The nanobody covered a stretch of beta strands and flanking loops on the target, a FecR protein domain-containing protein from Chryseolinea. Hydrophobic side chains dominated the strands, while the loops were more polar. All structures and effects reported here were predicted by a structural model and, though plausible, remain untested.

Target sequence: MRYNLSVSAARSAFFVVACLTTAAFGQPPATLRLKPGENIRTTSWRDSVYRFSSYQEGQVIFISGPSPKYKMNYNVLSGDMEFISPKGDTMVLKKTPEVKLVMVGGHVFFLEPAQGYIEILIQQQLALGVQKEFVIARKDVEVSNGYSTSSNNTGAVVAYRGNSRSVTSNADLLVRINNTYFFIDQKNEAHPATKASLMKLFPDDRDKLKTYLKEQHTDFKQKDDLARLLAFCNGLAPGK

Starting nanobody: EVQLVESGGGLVQAGGSLRLSCVASGITISNSLTAWYRQPPGNERDWVATIHGQLKIYADSVKGRFTVSRDNAKNTLYLQMNSLEPEDTATYYCWDYSANIWGQGTLVTVSS

Structure prediction before any mutation:
Amino acid sequence: MRYNLSVSAARSAFFVVACLTTAAFGQPPATLRLKPGENIRTTSWRDSVYRFSSYQEGQVIFISGPSPKYKMNYNVLSGDMEFISPKGDTMVLKKTPEVKLVMVGGHVFFLEPAQGYIEILIQQQLALGVQKEFVIARKDVEVSNGYSTSSNNTGAVVAYRGNSRSVTSNADLLVRINNTYFFIDQKNEAHPATKASLMKLFPDDRDKLKTYLKEQHTDFKQKDDLARLLAFCNGLAPGK
Amino acid sequence: EVQLVESGGGLVQAGGSLRLSCVASGITISNSLTAWYRQPPGNERDWVATIHGQLKIYADSVKGRFTVSRDNAKNTLYLQMNSLEPEDTATYYCWDYSANIWGQGTLVTVSS
Repeated sequence: MRYNLSVSAARSAFFVVACLTTAAFGQPPATLRLKPGENIRTTSWRDSVYRFSSYQEGQVIFISGPSPKYKMNYNVLSGDMEFISPKGDTMVLKKTPEVKLVMVGGHVFFLEPAQGYIEILIQQQLALGVQKEFVIARKDVEVSNGYSTSSNNTGAVVAYRGNSRSVTSNADLLVRINNTYFFIDQKNEAHPATKASLMKLFPDDRDKLKTYLKEQHTDFKQKDDLARLLAFCNGLAPGK
Repeated sequence: EVQLVESGGGLVQAGGSLRLSCVASGITISNSLTAWYRQPPGNERDWVATIHGQLKIYADSVKGRFTVSRDNAKNTLYLQMNSLEPEDTATYYCWDYSANIWGQGTLVTVSS
């Protein structure tokens, strides 16, 4: 069976290089402000949706073999892996079971059927992965130090992942990038980075895990806390 | 000159074991993503295993039987193949991401 890179026409907005700092992706979730009526895909924020500041050399590992090298980037808003065709067009890699890994700029993305692309951060007995998501909050926010803040009746927070959907509003929206962490087990199955997942992965060491988590005050939303947790887990026997 | 050279293939009976080696020269594979593929006679190439750092990923057909490893001092990738089956008969290739190169392959034949 031969696998083809799937192509879909992307809007021309992908040709603009963002000037955003890389610090926004390694910090607690940053809040991005959209003006009323703005579409994130057509504003100065369109380049803020990419994992990397520019397209990087990348390659897809298929069951049948690696792809040619392409300039690639990960679109955090759509959850799509994008590449520049030989003709210079921006294309979207179709998610199929034949995609095993995608490398972009020295970073490795694992394609999980249920979750989509997960970037591998740490590789120990468990691997730690992250999926970045756009999260949209309602406008009802008060400006603080030149930035709007949430008020009491802020609207529902919704993760946005559709490439066919525009983020638009008649009012200010708060858009933030959120990190969702995953444990990837030795069967290459992704589990949300939670206490419950950990207890399932190490059933014979639940008391040790409970003690560790309480003593260290482990925050499952913090990469550094999860890195220390994974190091602790290296001394445990995974469930059989 | 950048090369990958596979070795360790041969004829083995079902249930047997082999260890394949892939020696890299002209590049350093210690932190590169590297992979094993195999091509059965008359068939398309199939992915076998990938190693990147401590991350090791296997095709379902070889999980529990095959182990990929790396010796950084020898700049060598290994594939330990246990409990071999006739369906494992193929030419085995290693591949390196950073150089985007293949080895010449080593033939493994598993007889019933």

At the start, the binder's framework residues Tyr37, Trp47 and Trp102 held the target's Phe62 to Pro66 segment. CDR2 lay against target Leu101 and Gln123, and CDR3 against target Gln59 and Lys69. Numbering is sequential along each chain. Below, mutated residues belong to the binder, and the residues they touched belong to the target.

## Variant 1: positions 95 and 100

This variant had leucine in place of Trp95, which rested on Gln59, Ile61 and Pro66, and glutamine in place of Asn100, which hydrogen-bonded to Gln59 and touched Lys69. It ranked lower than the starting baseline. No reliable pose emerged, though losing the broad indole ring may have contributed.

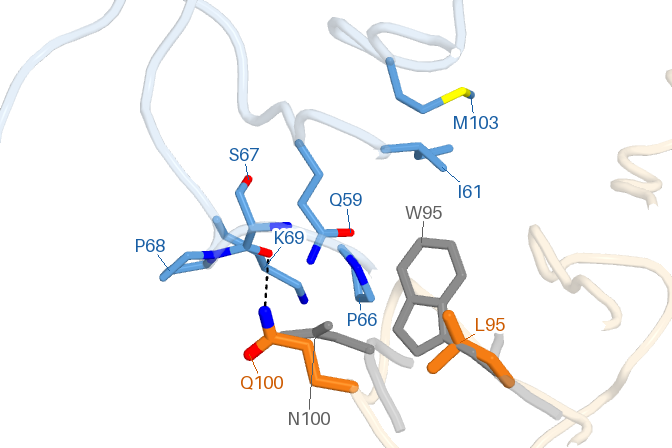
Leucine at 95 and glutamine at 100 near target Gln59, Ile61 and Pro66, with old side chains gray, new ones orange and target residues blue. Only one of the repeated predictions is pictured each time, with dashes for its possible hydrogen bonds; the description keeps to bonds found in a majority of the models.

## Variant 2: positions 55 and 100

Serine went in place of Leu55, which lay against Gln123, and glycine in place of Asn100, the partner of Gln59. Predicted binding was greatly reduced. The model could not place the binder with confidence; both mutations removed side-chain surface, a possible cause.

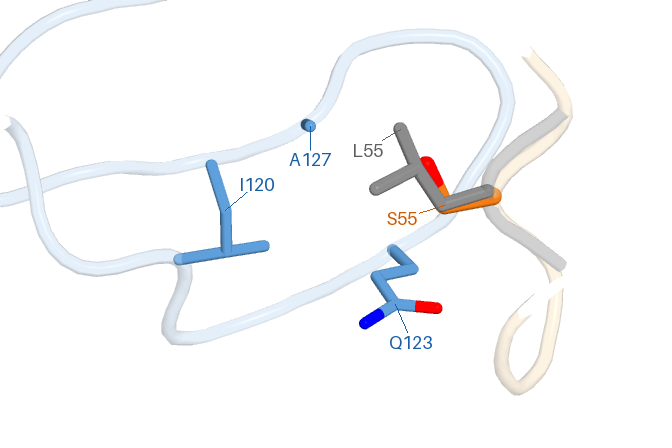
Serine at 55, overlaid on the baseline pose, near target Ile120, Gln123 and Ala127.

## Variant 3: positions 33 and 53

Phenylalanine stood in place of Leu33, which contacted Ile61 and Met103, and threonine in place of Gly53, which grazed Gln123. The result was inferior by the score. Phe33 traded Ile61 for Val108, and Thr53 found no lasting partner. Several CDR2 contacts disappeared, perhaps outweighing new framework hydrogen bonds.

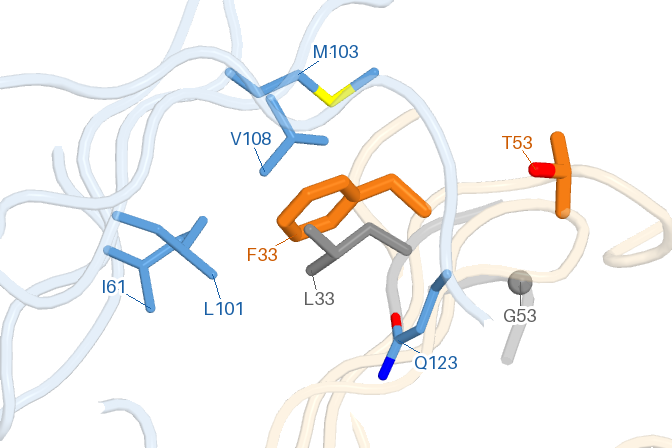
Phenylalanine at 33 and threonine at 53 with target Ile61, Met103, Val108 and Gln123.

## Variant 4: positions 55 and 57

The mutations were tryptophan in place of Leu55, whose only partner was Gln123, and leucine in place of Ile57, which touched Leu101 and Asn188. The modelled interaction got much stronger, and this became the baseline.

Trp55 spread across Leu101, Phe110, Ile120, Gln123, Ala127 and Ile184, while Leu57 added Phe110 to the old contacts. The large indole probably covered a hydrophobic patch that leucine had not reached, although neither mutation was tested alone.

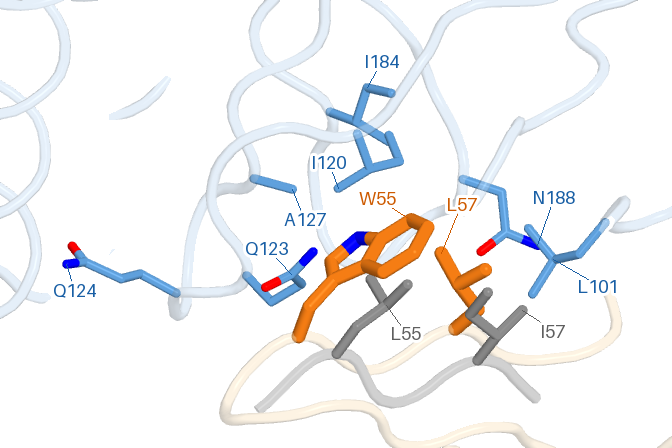
Tryptophan at 55 and leucine at 57 with target Leu101, Ile120, Ala127 and Ile184.

## Variant 5: positions 33 and 97

Glutamine was put in place of Leu33, which sat on Ile61 and Met103, and isoleucine in place of Tyr97, which met Gln59 and Met103. This variant ranked far lower. Its pose was uncertain, but a polar amide plausibly suited the nonpolar surface beneath position 33 poorly.

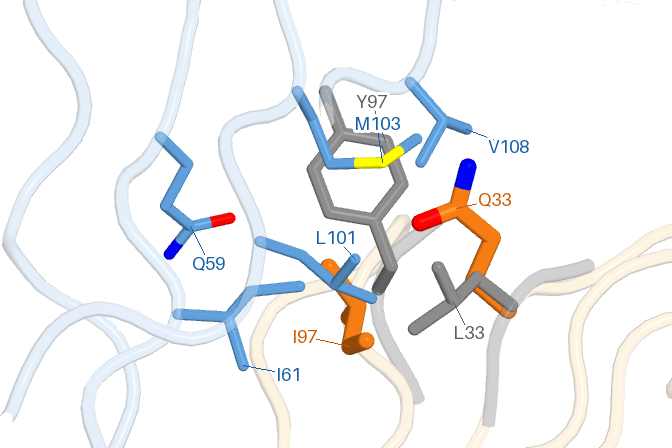
Glutamine at 33 and isoleucine at 97, overlaid on the baseline pose, near target Gln59, Ile61 and Met103.

## Variant 6: positions 57 and 58

Phenylalanine came in place of Leu57, which contacted Leu101, Phe110 and Asn188, and asparagine in place of Tyr58, whose backbone bonded to Asn188. Predicted binding was sharply reduced. Without a dependable pose, crowding by the new ring remained only a guess.

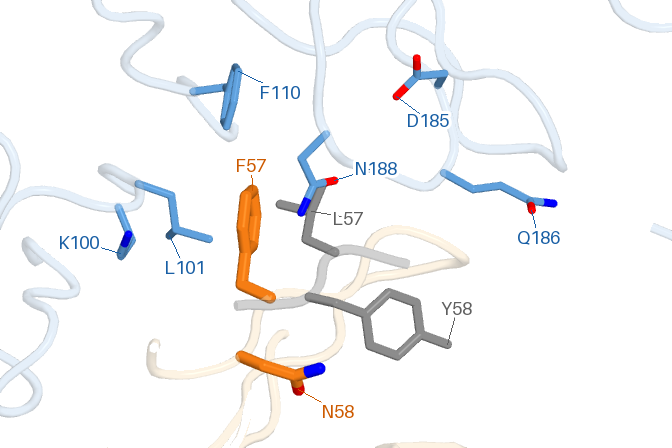
Phenylalanine at 57 and asparagine at 58 near target Leu101, Phe110 and Asn188.

## Variant 7: positions 58 and 97

This variant carried isoleucine in place of Tyr58, a backbone partner of Asn188, and proline in place of Tyr97, which leaned on Gln59 and Met103. By the score it was far inferior. The binder shifted, Ile58 merely brushed Ser64, and Pro97 kept only Met103. Proline's constrained backbone may have distorted CDR3.

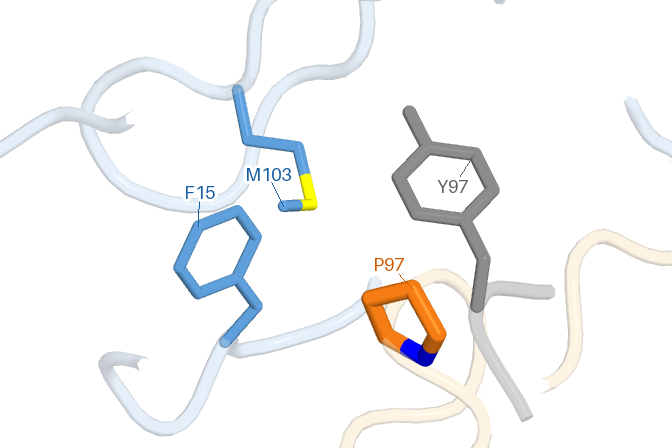
Proline at 97 near target Phe15 and Met103, with the old binder overlaid on the new pose.

## Variant 8: positions 57 and 98

Serine was tried in place of Leu57, which covered Leu101, Phe110 and Asn188, with arginine in place of Ser98, which skimmed Lys69. The modelled interaction got much weaker. Ser57 hydrogen-bonded to Asn188 but left both hydrophobic partners, and the binder's Trp55 lost Ile120. Arg98 added nothing. One polar bond probably could not repay the lost packing.

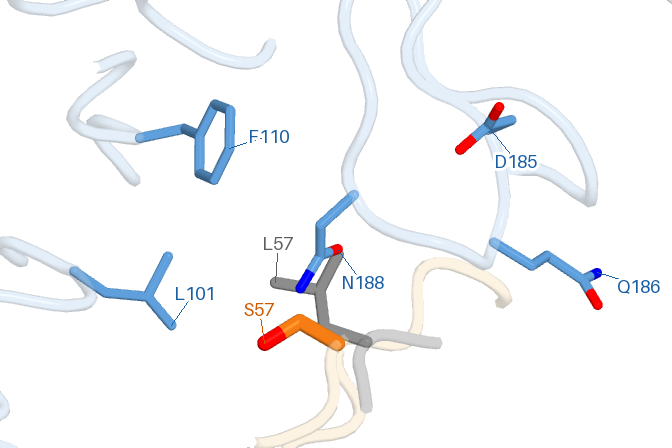
Serine at 57 with target Leu101, Phe110 and Asn188.

## Variant 9: positions 54 and 56

Glycine went in place of Gln54, which touched Gln124 and shared a backbone hydrogen bond with Gln123, and proline in place of Lys56, which hardly reached Gln186. Predicted binding was improved, and both mutations joined the baseline. Gly54 kept the backbone bond, and Pro56 settled against Gln186. Flexible glycine and rigid proline may together have favored the turn presenting the binder's Trp55.

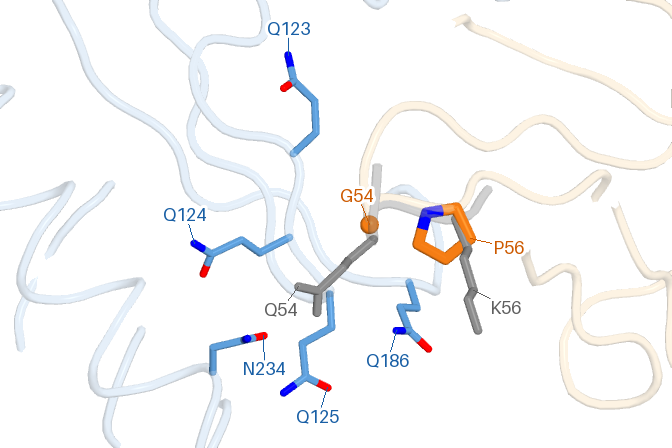
Glycine at 54 and proline at 56 with target Gln123, Gln124 and Gln186.

## Variant 10: positions 55 and 100

Tyrosine appeared both in place of Trp55, which spanned the patch around Phe110 and Ile120, and in place of Asn100, which bonded to Gln59. The pair ranked far lower and gave no trustworthy pose. A smaller, more polar ring may have fitted the patch poorly, or position 100 may have rejected bulk.

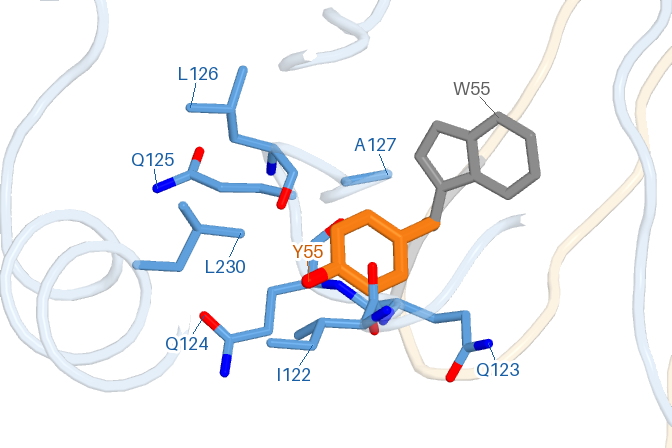
Tyrosine at 55, overlaid on the baseline pose, near target Gln123, Gln125 and Ala127.

## Variant 11: positions 52, 97 and 100

Lysine was put in place of His52, which touched Val108 and Gln123; glutamine in place of Tyr97, which lay on Gln59 and Met103; and aspartate in place of Asn100, which engaged Gln59 and Lys69. The combination was superior by the score and became the baseline.

Lys52 hydrogen-bonded to Gln123 and Gln97 to Gln59, and both touched Met103. Asp100 preserved the old contacts while setting a negative charge beside Lys69. The binder's Gly54 and Pro56 also reached Gln125. Better polar pairing was a likely reason, but no single mutation could be credited.

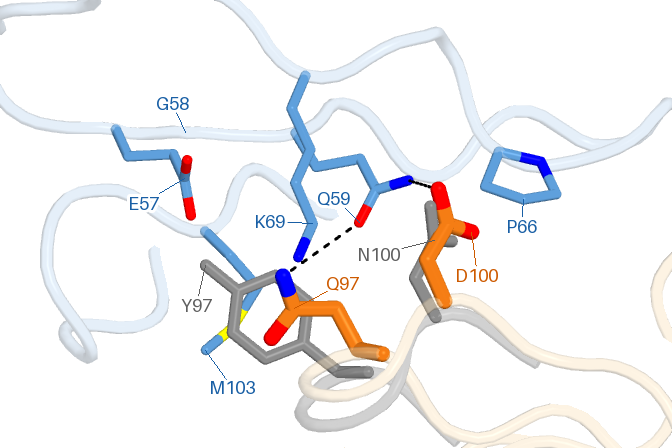
Glutamine at 97 and aspartate at 100 with target Gln59, Lys69 and Met103.

## Variant 12: positions 53, 58 and 100

Histidine in place of Gly53 and phenylalanine in place of Tyr58 altered residues that only grazed Gln123 and Asn188, respectively. Tryptophan went in place of Asp100, the partner of Gln59 and Lys69. Predicted binding was greatly reduced. His53 met Gln123 and Phe58 stayed marginal, while Trp100 abandoned both partners for Pro68. CDR2 also lost hydrogen bonds to target Gln123 and Gln125, so broken polar contacts probably mattered.

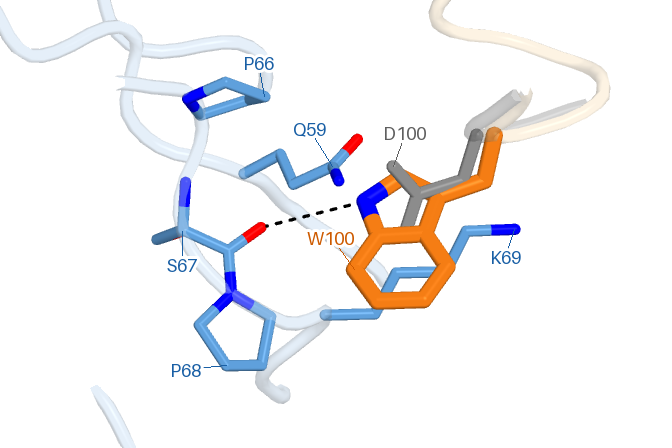
Tryptophan at 100 with target Gln59, Pro68 and Lys69.

## Variant 13: positions 54, 57 and 98

Serine stood in place of Gly54, backbone-bonded to Gln123 and Gln125; methionine in place of Leu57, which touched Leu101, Phe110 and Asn188; and glycine in place of Ser98, backbone-bonded to Lys69. Predicted binding was essentially unchanged, and the baseline stayed. All those contacts survived, and Ser54 added Gln124. Presumably the backbone bonds tolerated either small residue, and methionine mimicked leucine.

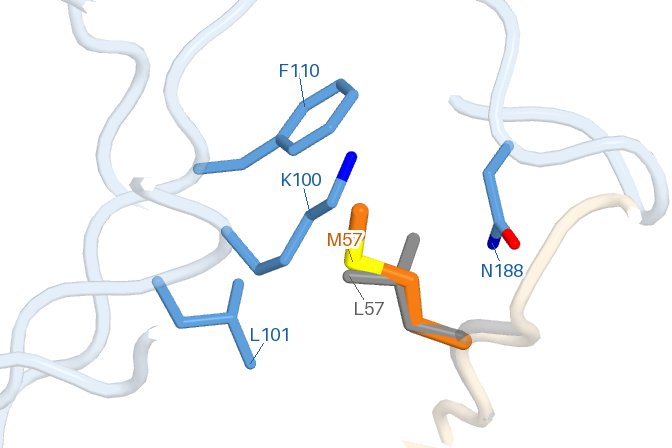
Methionine at 57 with target Leu101, Phe110 and Asn188.

## Variant 14: positions 50 and 52

Tyrosine came in place of Thr50, which touched Leu101, and leucine in place of Lys52, which met Met103 and bonded to Gln123. The modelled interaction got weaker. Tyr50 added Ile61 and Lys100, and Leu52 lay against Val108 and Gln123, but lysine's hydrogen bond and CDR2's hold on target Gln125 vanished. Extra packing apparently did not compensate.

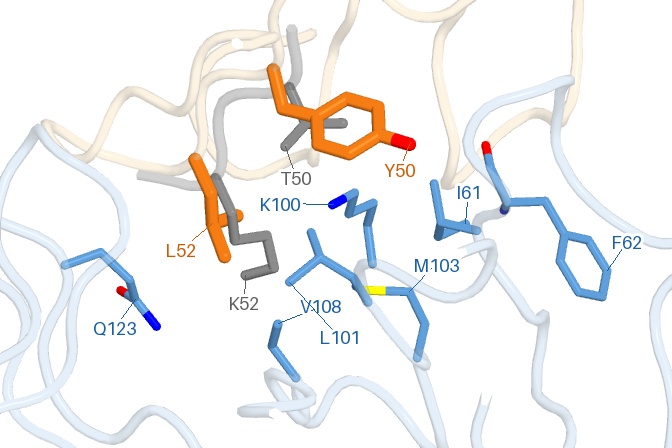
Tyrosine at 50 and leucine at 52 with target Ile61, Leu101, Val108 and Gln123.

## What the predictions favored

Variant 11 was the best design and ranked far higher than the start. It carried the new residues Lys52, Gly54, Trp55, Pro56, Leu57, Gln97 and Asp100.

Final nanobody: EVQLVESGGGLVQAGGSLRLSCVASGITISNSLTAWYRQPPGNERDWVATIKGGWPLYADSVKGRFTVSRDNAKNTLYLQMNSLEPEDTATYYCWDQSADIWGQGTLVTVSS

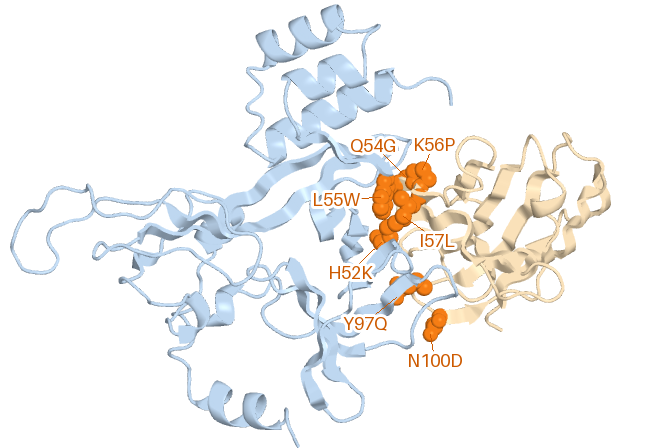
The final complex, with the target pale blue, the binder pale orange and side chains that differ from the start as orange spheres.

The predictions favored a hydrophobic anchor with polar contacts around it. On the target patch around Leu101, Phe110 and Ile120, that meant tryptophan at binder position 55 and leucine or methionine at 57, alongside a small residue at 54 and proline at 56. Target Gln123, Gln59 and Lys69 were best served by the binder's Lys52, Gln97 and Asp100 as a set. Binder Leu33 and Trp95 covered target Ile61, while framework Tyr37, Trp47 and Trp102 held the adjoining segment and were never varied.

The mutations to avoid, each seen only in combination, were smaller residues at 55 or 95, serine or phenylalanine at 57, glutamine or phenylalanine at 33, proline or isoleucine at 97, and aromatics at 100. Trading the surrounding hydrogen bonds for bulk was likewise disfavored.